A site crowded with arginines poses an awkward chemical problem. Their charged ends are comfortable in water, so a binder that covers them must make up for the water it displaces. On the target here, a Nif11 family protein from Burkholderiaceae, the arginines shared a mostly helical surface with glutamates and nonpolar side chains.

Target sequence: MTEKRKGGPLSNLAAMLGDNPEFRRMVAVRTGRPCETADDARACILERCGITSRADIDHVPEAEAEFHAAFRLPWMRWQREARR

Starting antibody Fv: VH: EVQLVESGGGLVQPGGSLRLSCAASGFTLSDFDMNWVRQAPGKGLEWVGEIYNKEDNYTTHYAESVKGRFTISRDDSKNSLYLQMNSLKTEDTAVYYCARWSDNYYYLLNEDYYMDPWGQGTTVTVSS VL: DIVMTQTPLSLSVTPGQPASISCKSSQSLSDQAGYALLNWVLQKPGQSPQRLIYEGTNRLSGVPDRFSGSGSGTDFTLKISRVEAEDVGVYYCMQTIDDSTFGQGTKLEIK

A model of the two together, with the target as the first chain:
Amino acid sequence: MTEKRKGGPLSNLAAMLGDNPEFRRMVAVRTGRPCETADDARACILERCGITSRADIDHVPEAEAEFHAAFRLPWMRWQREARR
Amino acid sequence: EVQLVESGGGLVQPGGSLRLSCAASGFTLSDFDMNWVRQAPGKGLEWVGEIYNKEDNYTTHYAESVKGRFTISRDDSKNSLYLQMNSLKTEDTAVYYCARWSDNYYYLLNEDYYMDPWGQGTTVTVSS
Amino acid sequence: DIVMTQTPLSLSVTPGQPASISCKSSQSLSDQAGYALLNWVLQKPGQSPQRLIYEGTNRLSGVPDRFSGSGSGTDFTLKISRVEAEDVGVYYCMQTIDDSTFGQGTKLEIK
Repeated sequence: MTEKRKGGPLSNLAAMLGDNPEFRRMVAVRTGRPCETADDARACILERCGITSRADIDHVPEAEAEFHAAFRLPWMRWQREARR
Repeated sequence: EVQLVESGGGLVQPGGSLRLSCAASGFTLSDFDMNWVRQAPGKGLEWVGEIYNKEDNYTTHYAESVKGRFTISRDDSKNSLYLQMNSLKTEDTAVYYCARWSDNYYYLLNEDYYMDPWGQGTTVTVSS
Repeated sequence: DIVMTQTPLSLSVTPGQPASISCKSSQSLSDQAGYALLNWVLQKPGQSPQRLIYEGTNRLSGVPDRFSGSGSGTDFTLKISRVEAEDVGVYYCMQTIDDSTFGQGTKLEIK
């Protein structure tokens, strides 16, 4: 049985963003695929980061890099541009 | 090797125009946001403006002090960045740097390939 | 515009001793994800600027571990645990949460 690793700051962030409807809209626009629920967002994040659990974002360096590049930083820019 | 080289600085009268160039080598310019930063003689650094990467549609933003007078553009076929400066004022006198600072975590986490390049600067003097 | 205020503006340090530079912003630099978009930039004499720290605490590749950043919200600090001769220059904080702005700079000299 694979031991489940405890999530940390990035997996918590991923969960928080997945609960945000505006983040889900950004994901849909950037991927061209529907992202209507928190489960959709979770699936998109797991697929893009190449992982099977959000906890892996905090423990797998390549997954961390993908999460920042594909989700966190685009989200930061999305919010900045929305305020303009 | 990753490098930025500015050119096009010089002496110009108030109200004049000047076009600065920034030649990039060692990386694909269209993948990155780019910035212009200036430094007046004996003063600190002042951000002039930015242009986003290709994925974010080359969107530009400018410091209030230059908005409406300066225009940032890029020519990805020449791997070059430009700063068009119009209606120049004496307070625009400065060394102008082009710079890439990136939040791309692939580059930030991989110390073998990461750099945050700045050019050597080009001097613009606006004087009667 | 977000105003960045540095203290001190000038600092003279005996080699091997610590140095500390404060930066305060007129607005929170935390994005909605909780990351502080605060950078530290060094300009050595006669050289172009170089970024040392991003997101408040993270060193860029090649930056010695004697440099450390801390803080959140509106208050940030850069510390050098043991100042060396090569650390001489002007240090700027720079925010990138909105249109970027720099602090006034802190000149570090060796006593």

No experiment stood behind the structures or binding outcomes; all were computed predictions. Binder residues carry H: or L: for the heavy or light chain and are numbered sequentially along each, while target residues have no prefix. Every mutant was made from, and compared with, the best design so far, called the parent.

## Mutant 1: H:Asp33, H:Asp56 and L:Tyr35

Modelling H:aspartate 33 to glycine, H:aspartate 56 to arginine and L:tyrosine 35 to tryptophan together suggested far poorer binding. The parent was kept.

In the parent, H:Asp33 formed a salt bridge with Arg77, H:Asp56 paired with Arg30 and Arg77, and L:Tyr35 lay against Leu10, His68 and Arg72. The mutant could not be placed reliably, so its contacts were unknown. Removing acids and adding a positive charge beside Arg77 was a plausible cause, but no change was isolated.

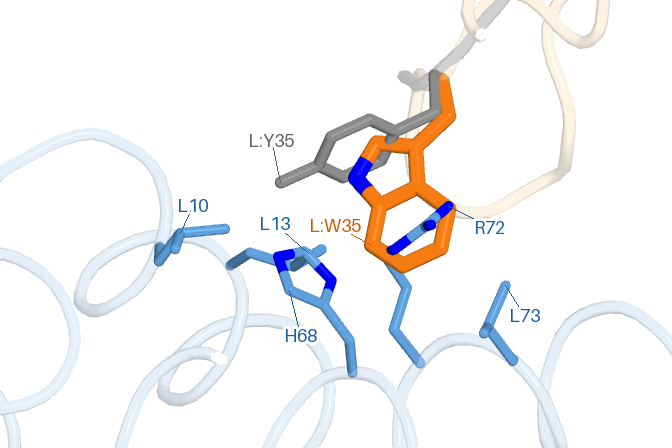
L:tyrosine 35 to tryptophan, laid onto the parent's pose, with the old side chain gray, the new one orange, and target residues including Leu10, His68 and Arg72 blue. These views use one predicted model apiece and draw its polar contacts as dashes; the text goes by what most predictions agree on, which may be fewer bonds.

## Mutant 2: H:Asp103

With H:aspartate 103 to serine, the modelled complex seemed about as tightly bound, and the parent stayed.

The aspartate, in CDR-H3, rested against Leu73, which the shorter serine only grazed. A leucine offers an acid no charge to pair with, so this contact was probably worth little.

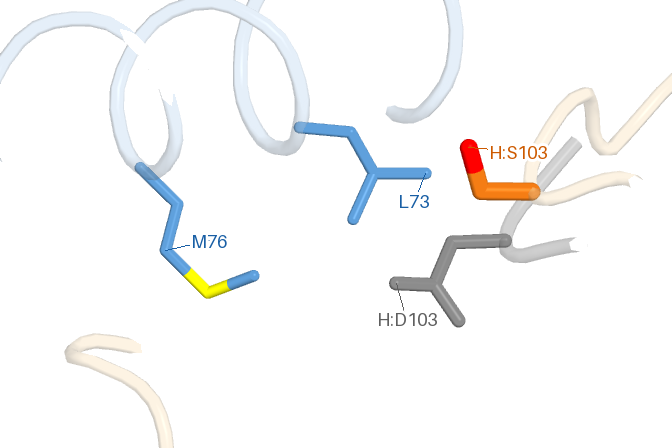
H:aspartate 103 to serine, with the target's Leu73 and Met76.

## Mutant 3: H:Asp33, L:Tyr35 and L:Asp99

Changing H:aspartate 33 to glutamate, L:tyrosine 35 to threonine and L:aspartate 99 to tyrosine yielded a binder predicted to grip far less firmly than the parent. It was dropped.

No trustworthy pose emerged, leaving only the old contacts to reason from. Glutamate kept the charge that had paired with Arg77 but lengthened its reach. Threonine lacked the ring that had covered Leu10, His68 and Arg72, and tyrosine could not reproduce the salt bridges from L:Asp99 to Arg80 and Arg84. Any of these might have contributed.

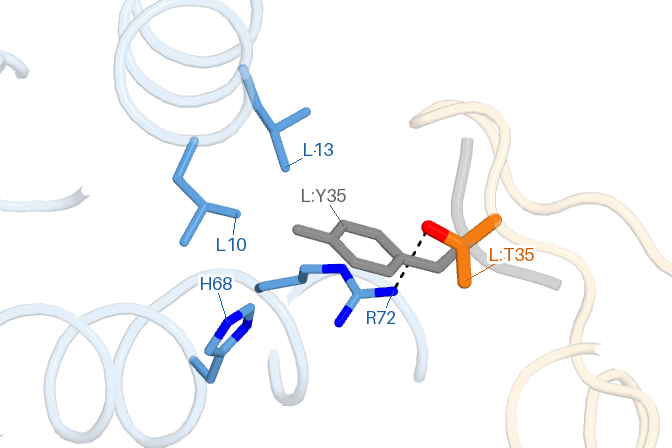
L:tyrosine 35 to threonine, with the target's Leu10, Leu13, His68 and Arg72.

## Mutant 4: H:Leu109

For H:leucine 109 to tyrosine, predicted binding improved relative to the parent, and the change was carried forward.

Leucine had touched only Ala65. Tyrosine kept that contact, extended along Glu62 and hydrogen-bonded to its backbone, while H:Tyr106 gained packing against Ala69. A longer, flat side chain with a polar tip apparently suited this stretch of helix.

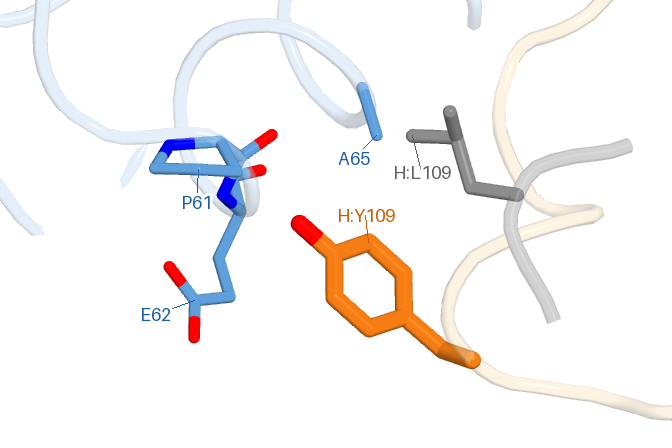
H:leucine 109 to tyrosine, with the old binder laid onto the new pose beside the target's Pro61, Glu62 and Ala65.

## Mutant 5: L:Gln32

L:glutamine 32 to leucine was computed to be a probable impairment, and the parent stood.

The glutamine had hydrogen-bonded to Trp75 and Gln79. Leucine has no polar group for that job, and it merely brushed Leu13, Leu17, Trp75 and Gln79. L:Asp31 gained packing against Arg72, but L:Ala33 lost Leu13 and H:Tyr109 no longer lay against Glu62. Hydrogen bonds seemed to have been surrendered for too little in return.

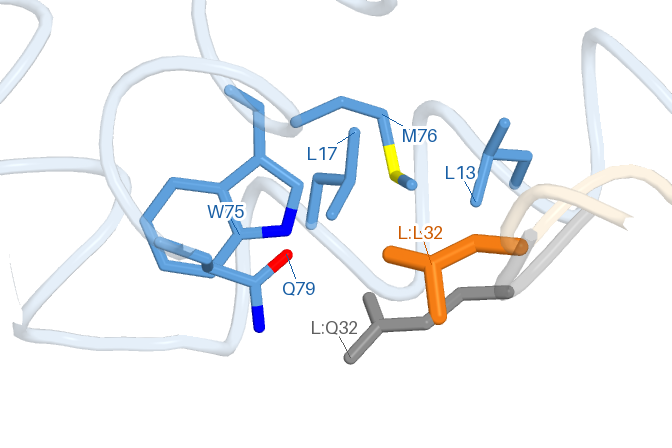
L:glutamine 32 to leucine, with the target's Leu13, Leu17, Trp75 and Gln79.

## Mutant 6: L:Gln32, L:Ile97 and L:Asp98

Following L:glutamine 32 to leucine, L:isoleucine 97 to aspartate and L:aspartate 98 to glycine, the binder was predicted to bind more strongly. This mutant became the parent.

L:Ile97 had hardly reached Arg80, whereas L:Asp97 formed a salt bridge with Arg83 and used its backbone to hydrogen-bond to Arg80 and Arg83. L:Gly98 gave up salt bridges with Arg80 and Arg84 for a backbone hydrogen bond to Arg80. L:Leu32 now nestled against Leu13, Arg72 and Met76, although L:Asp31 lost its Arg72 salt bridge and Met76 contact.

Since the leucine alone had been unfavorable, the CDR-L3 changes probably outweighed it or helped it settle. Their separate contributions were unknown.

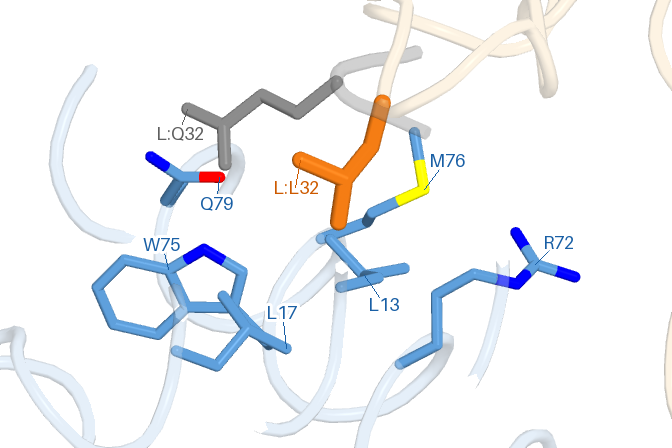
L:glutamine 32 to leucine, with the target's Leu13, Arg72, Trp75, Met76 and Gln79.

## Mutant 7: L:Tyr35

Evaluating L:tyrosine 35 to glutamate suggested far poorer predicted binding, so the tyrosine stayed.

The ring had spanned Leu10, His68 and Arg72, but glutamate made only glancing contact with Arg72. H:Tyr106 also lost its hold on Glu66. An acid near an arginine looks attractive on paper, yet this position seemed to need a broad packing surface more than a charge.

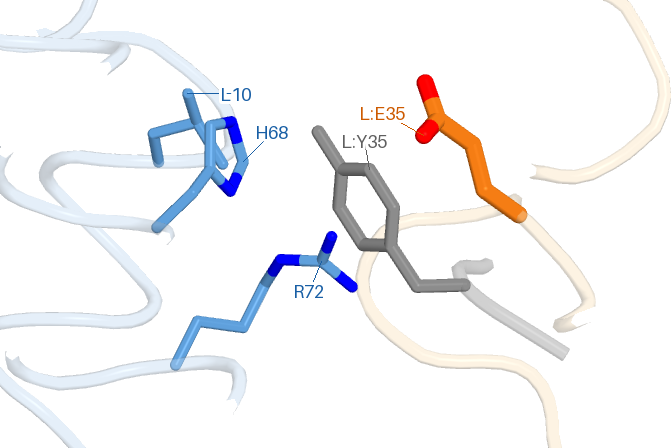
L:tyrosine 35 to glutamate, with the target's Leu10, His68 and Arg72.

## Mutant 8: H:Tyr106

With H:tyrosine 106 to arginine, the predicted complex seemed roughly as tightly bound as before. The change was not retained.

Arginine preserved the packing against Glu66 and Ala69 and replaced the hydrogen bond to Glu66 with a salt bridge. However, it also approached the like-charged Arg48, while H:Tyr109 lost packing with Glu62 and L:Asp97 its backbone bond to Arg80. Gains and costs may have cancelled.

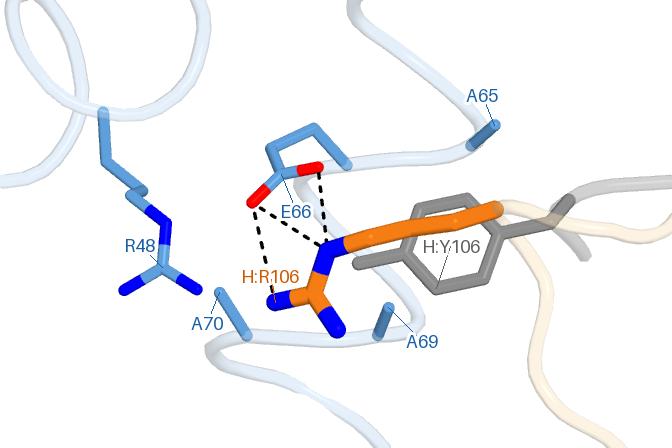
H:tyrosine 106 to arginine, with the target's Arg48, Glu66 and Ala69.

## Mutant 9: H:Asp33

H:aspartate 33 to tyrosine yielded a binder expected to grip much less firmly than the parent, and it was discarded.

Tyrosine still hydrogen-bonded to Arg77 and leaned against it, but the salt bridge was gone. H:Tyr52 lost its packing against Arg77 and Glu81, and L:Asp97 its backbone bond to Arg80. The likely lesson was that a bulky neutral ring could not replace a compact countercharge, and disturbed its neighbors as well.

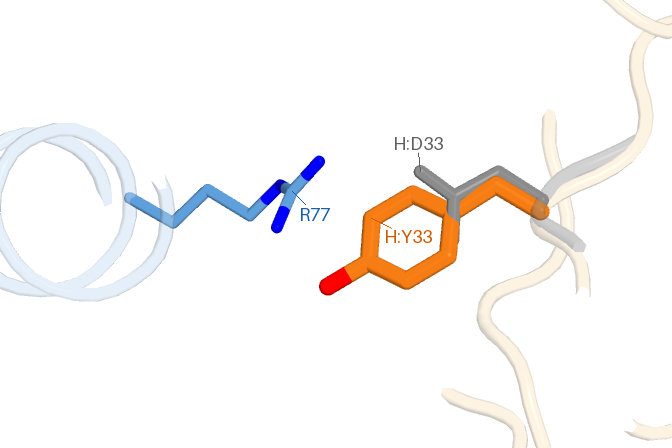
H:aspartate 33 to tyrosine, with the target's Arg77.

## Mutant 10: H:Asp56, H:Tyr109 and L:Tyr35

For H:aspartate 56 to glutamate, H:tyrosine 109 to serine and L:tyrosine 35 to arginine, computed binding deteriorated sharply. The parent remained.

H:Glu56 maintained the salt bridges with Arg30 and Arg77. H:Ser109 made no lasting contact where tyrosine had met Glu62, Ala65 and Glu66, and L:Arg35 left Leu10, His68 and Arg72 for Leu13. The pose shifted, bringing new contacts with Asp58, Glu64 and Arg84 but parting H:Tyr106 from Glu66. Loss of the rings was the likeliest explanation, though the changes were not separated.

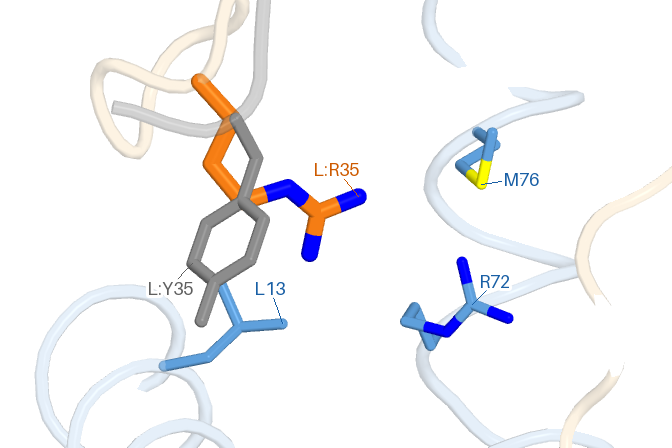
L:tyrosine 35 to arginine, with the old binder laid onto the new pose beside the target's Leu13, Arg72 and Met76.

## Mutant 11: L:Ser100

L:serine 100 to asparagine was modelled as a probable improvement, and this mutant became the parent.

Serine had made no consistent contact with the target, whereas asparagine hydrogen-bonded to Arg80. Its longer side chain presumably brought an amide oxygen within reach of the arginine. Elsewhere, H:Asp56 gained packing against Arg77, and H:Tyr109 against Pro61.

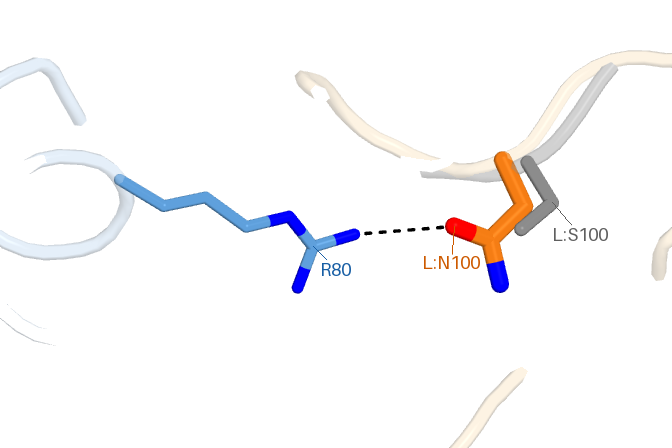
L:serine 100 to asparagine, with the target's Arg80.

## Mutant 12: H:Tyr52, H:Tyr109 and L:Asn100

Following H:tyrosine 52 to arginine, H:tyrosine 109 to leucine and L:asparagine 100 to serine, the binder was predicted to bind far more weakly. None of the changes was kept.

H:Tyr52 had lain against Arg77 and Glu81 and hydrogen-bonded to Arg80 and Glu81. Arginine still touched Arg77 but put positive charge beside it and Arg80, and the salt bridge from H:Glu50 to Arg80 disappeared. The other changes undid earlier gains, with H:Leu109 losing Pro61 and Glu62, and L:Ser100 losing Arg80. Repulsion and reversion probably both contributed.

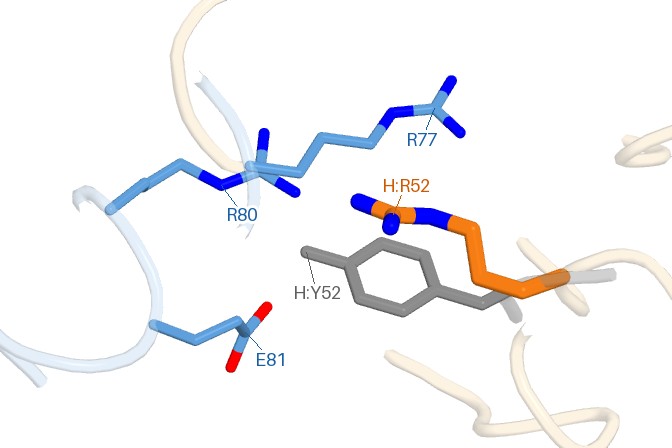
H:tyrosine 52 to arginine, with the target's Arg77, Arg80 and Glu81.

## Mutant 13: L:Ser30

Modelling L:serine 30 to isoleucine suggested much poorer binding, and the serine was retained.

Its hydroxyl had hydrogen-bonded to Arg83, while isoleucine found no stable partner. L:Leu32 lost Met76, L:Asn100 lost Arg80 and H:Leu108 lost Glu64, although L:Asp31 and H:Tyr105 gained packing. The branched side chain may have unsettled the surrounding loops, which would explain so large an effect.

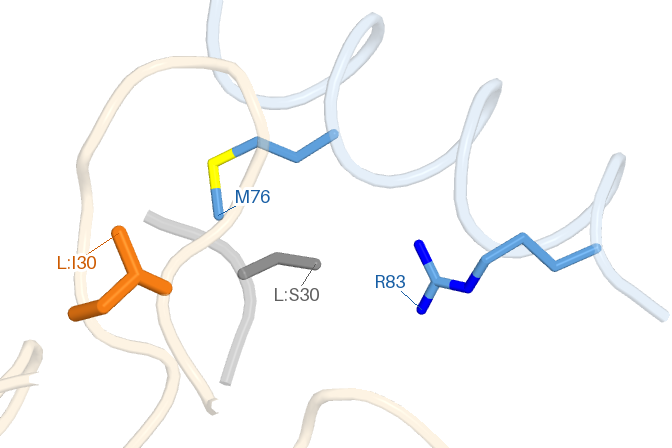
L:serine 30 to isoleucine, with the target's Met76 and Arg83.

## Mutant 14: L:Asp99

With L:aspartate 99 to phenylalanine, the computed complex seemed more loosely bound. The parent stayed.

The ring lay against Arg84, where the acid had formed a salt bridge. H:Glu50 and H:Tyr52 also lost their polar links to Arg80, the latter bonding to Arg84 instead. Aromatic rings can stack favorably on arginine, but here that apparently did not repay the lost charge pairing.

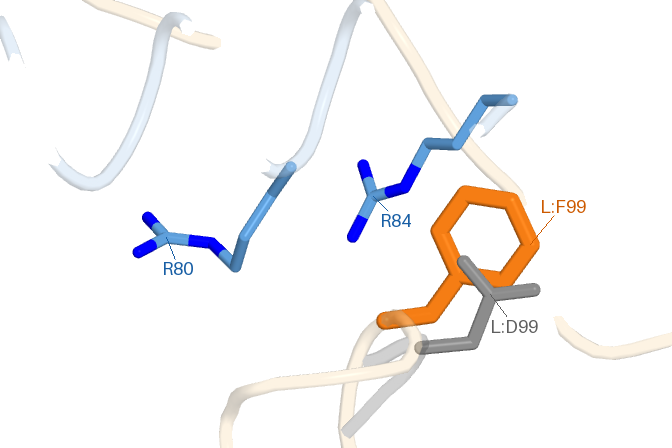
L:aspartate 99 to phenylalanine, with the target's Arg80 and Arg84.

## Mutant 15: H:Tyr52

H:tyrosine 52 to tryptophan yielded a binder predicted to grip less firmly than the parent, so it was set aside.

Tryptophan still covered Arg77 and Glu81 but lacked the hydrogen bonds to Arg80 and Glu81. L:Asn100 also lost its bond to Arg80, and H:Asp56 and H:Tyr109 lost some packing. Tyrosine's hydroxyl therefore seemed to matter, though the larger ring may also have fitted less well.

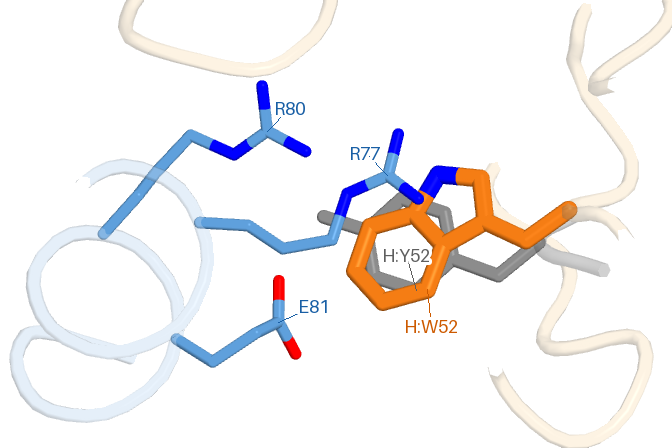
H:tyrosine 52 to tryptophan, with the target's Arg77, Arg80 and Glu81.

## What the predictions favored

The best design was mutant 11, predicted to bind far better than the start. It carried H:leucine 109 to tyrosine, L:glutamine 32 to leucine, L:isoleucine 97 to aspartate, L:aspartate 98 to glycine and L:serine 100 to asparagine, and its interface was modelled with confidence.

Final sequence: VH: EVQLVESGGGLVQPGGSLRLSCAASGFTLSDFDMNWVRQAPGKGLEWVGEIYNKEDNYTTHYAESVKGRFTISRDDSKNSLYLQMNSLKTEDTAVYYCARWSDNYYYLYNEDYYMDPWGQGTTVTVSS VL: DIVMTQTPLSLSVTPGQPASISCKSSQSLSDLAGYALLNWVLQKPGQSPQRLIYEGTNRLSGVPDRFSGSGSGTDFTLKISRVEAEDVGVYYCMQTDGDNTFGQGTKLEIK

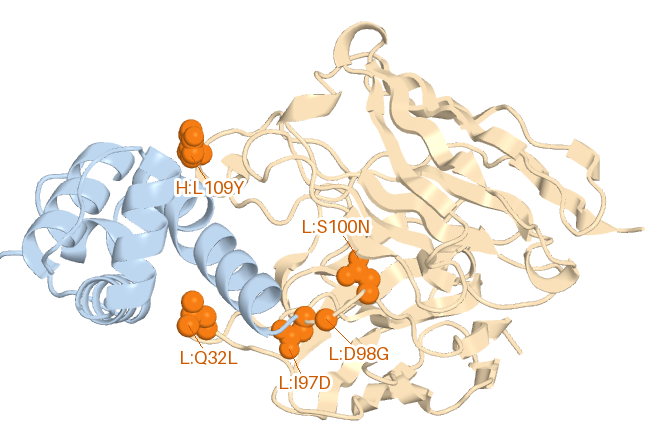
The final complex, with the target pale blue, the binder pale orange, and side chains that differ from the start as orange spheres.

Above all, the predictions favored acids and hydrogen-bond acceptors facing the target's arginines. Single changes supported H:Asp33 at Arg77, L:Asp99 at Arg84, L:Ser30 at Arg83 and L:Asn100 at Arg80. H:Glu50, H:Glu55, H:Asp56, L:Glu55 and L:Asp97 supplied further salt bridges, though none was tested alone, and the CDR-L3 backbone also held Arg80.

They also favored tyrosines for packing: L:Tyr35 over Leu10, His68 and Arg72, H:Tyr109 along Pro61, Glu62 and Ala65, and H:Tyr52 against Arg77 and Glu81, with hydrogen bonds to Arg80 and Glu81. H:Asp103 and H:Tyr106 each tolerated the one replacement tried, while L:Leu32 was favored only alongside the CDR-L3 changes.

The things to avoid, by these predictions, were adding positive charge near Arg77 and Arg80, replacing those packing tyrosines, and trading an arginine's small polar partner for a bulky, less polar one.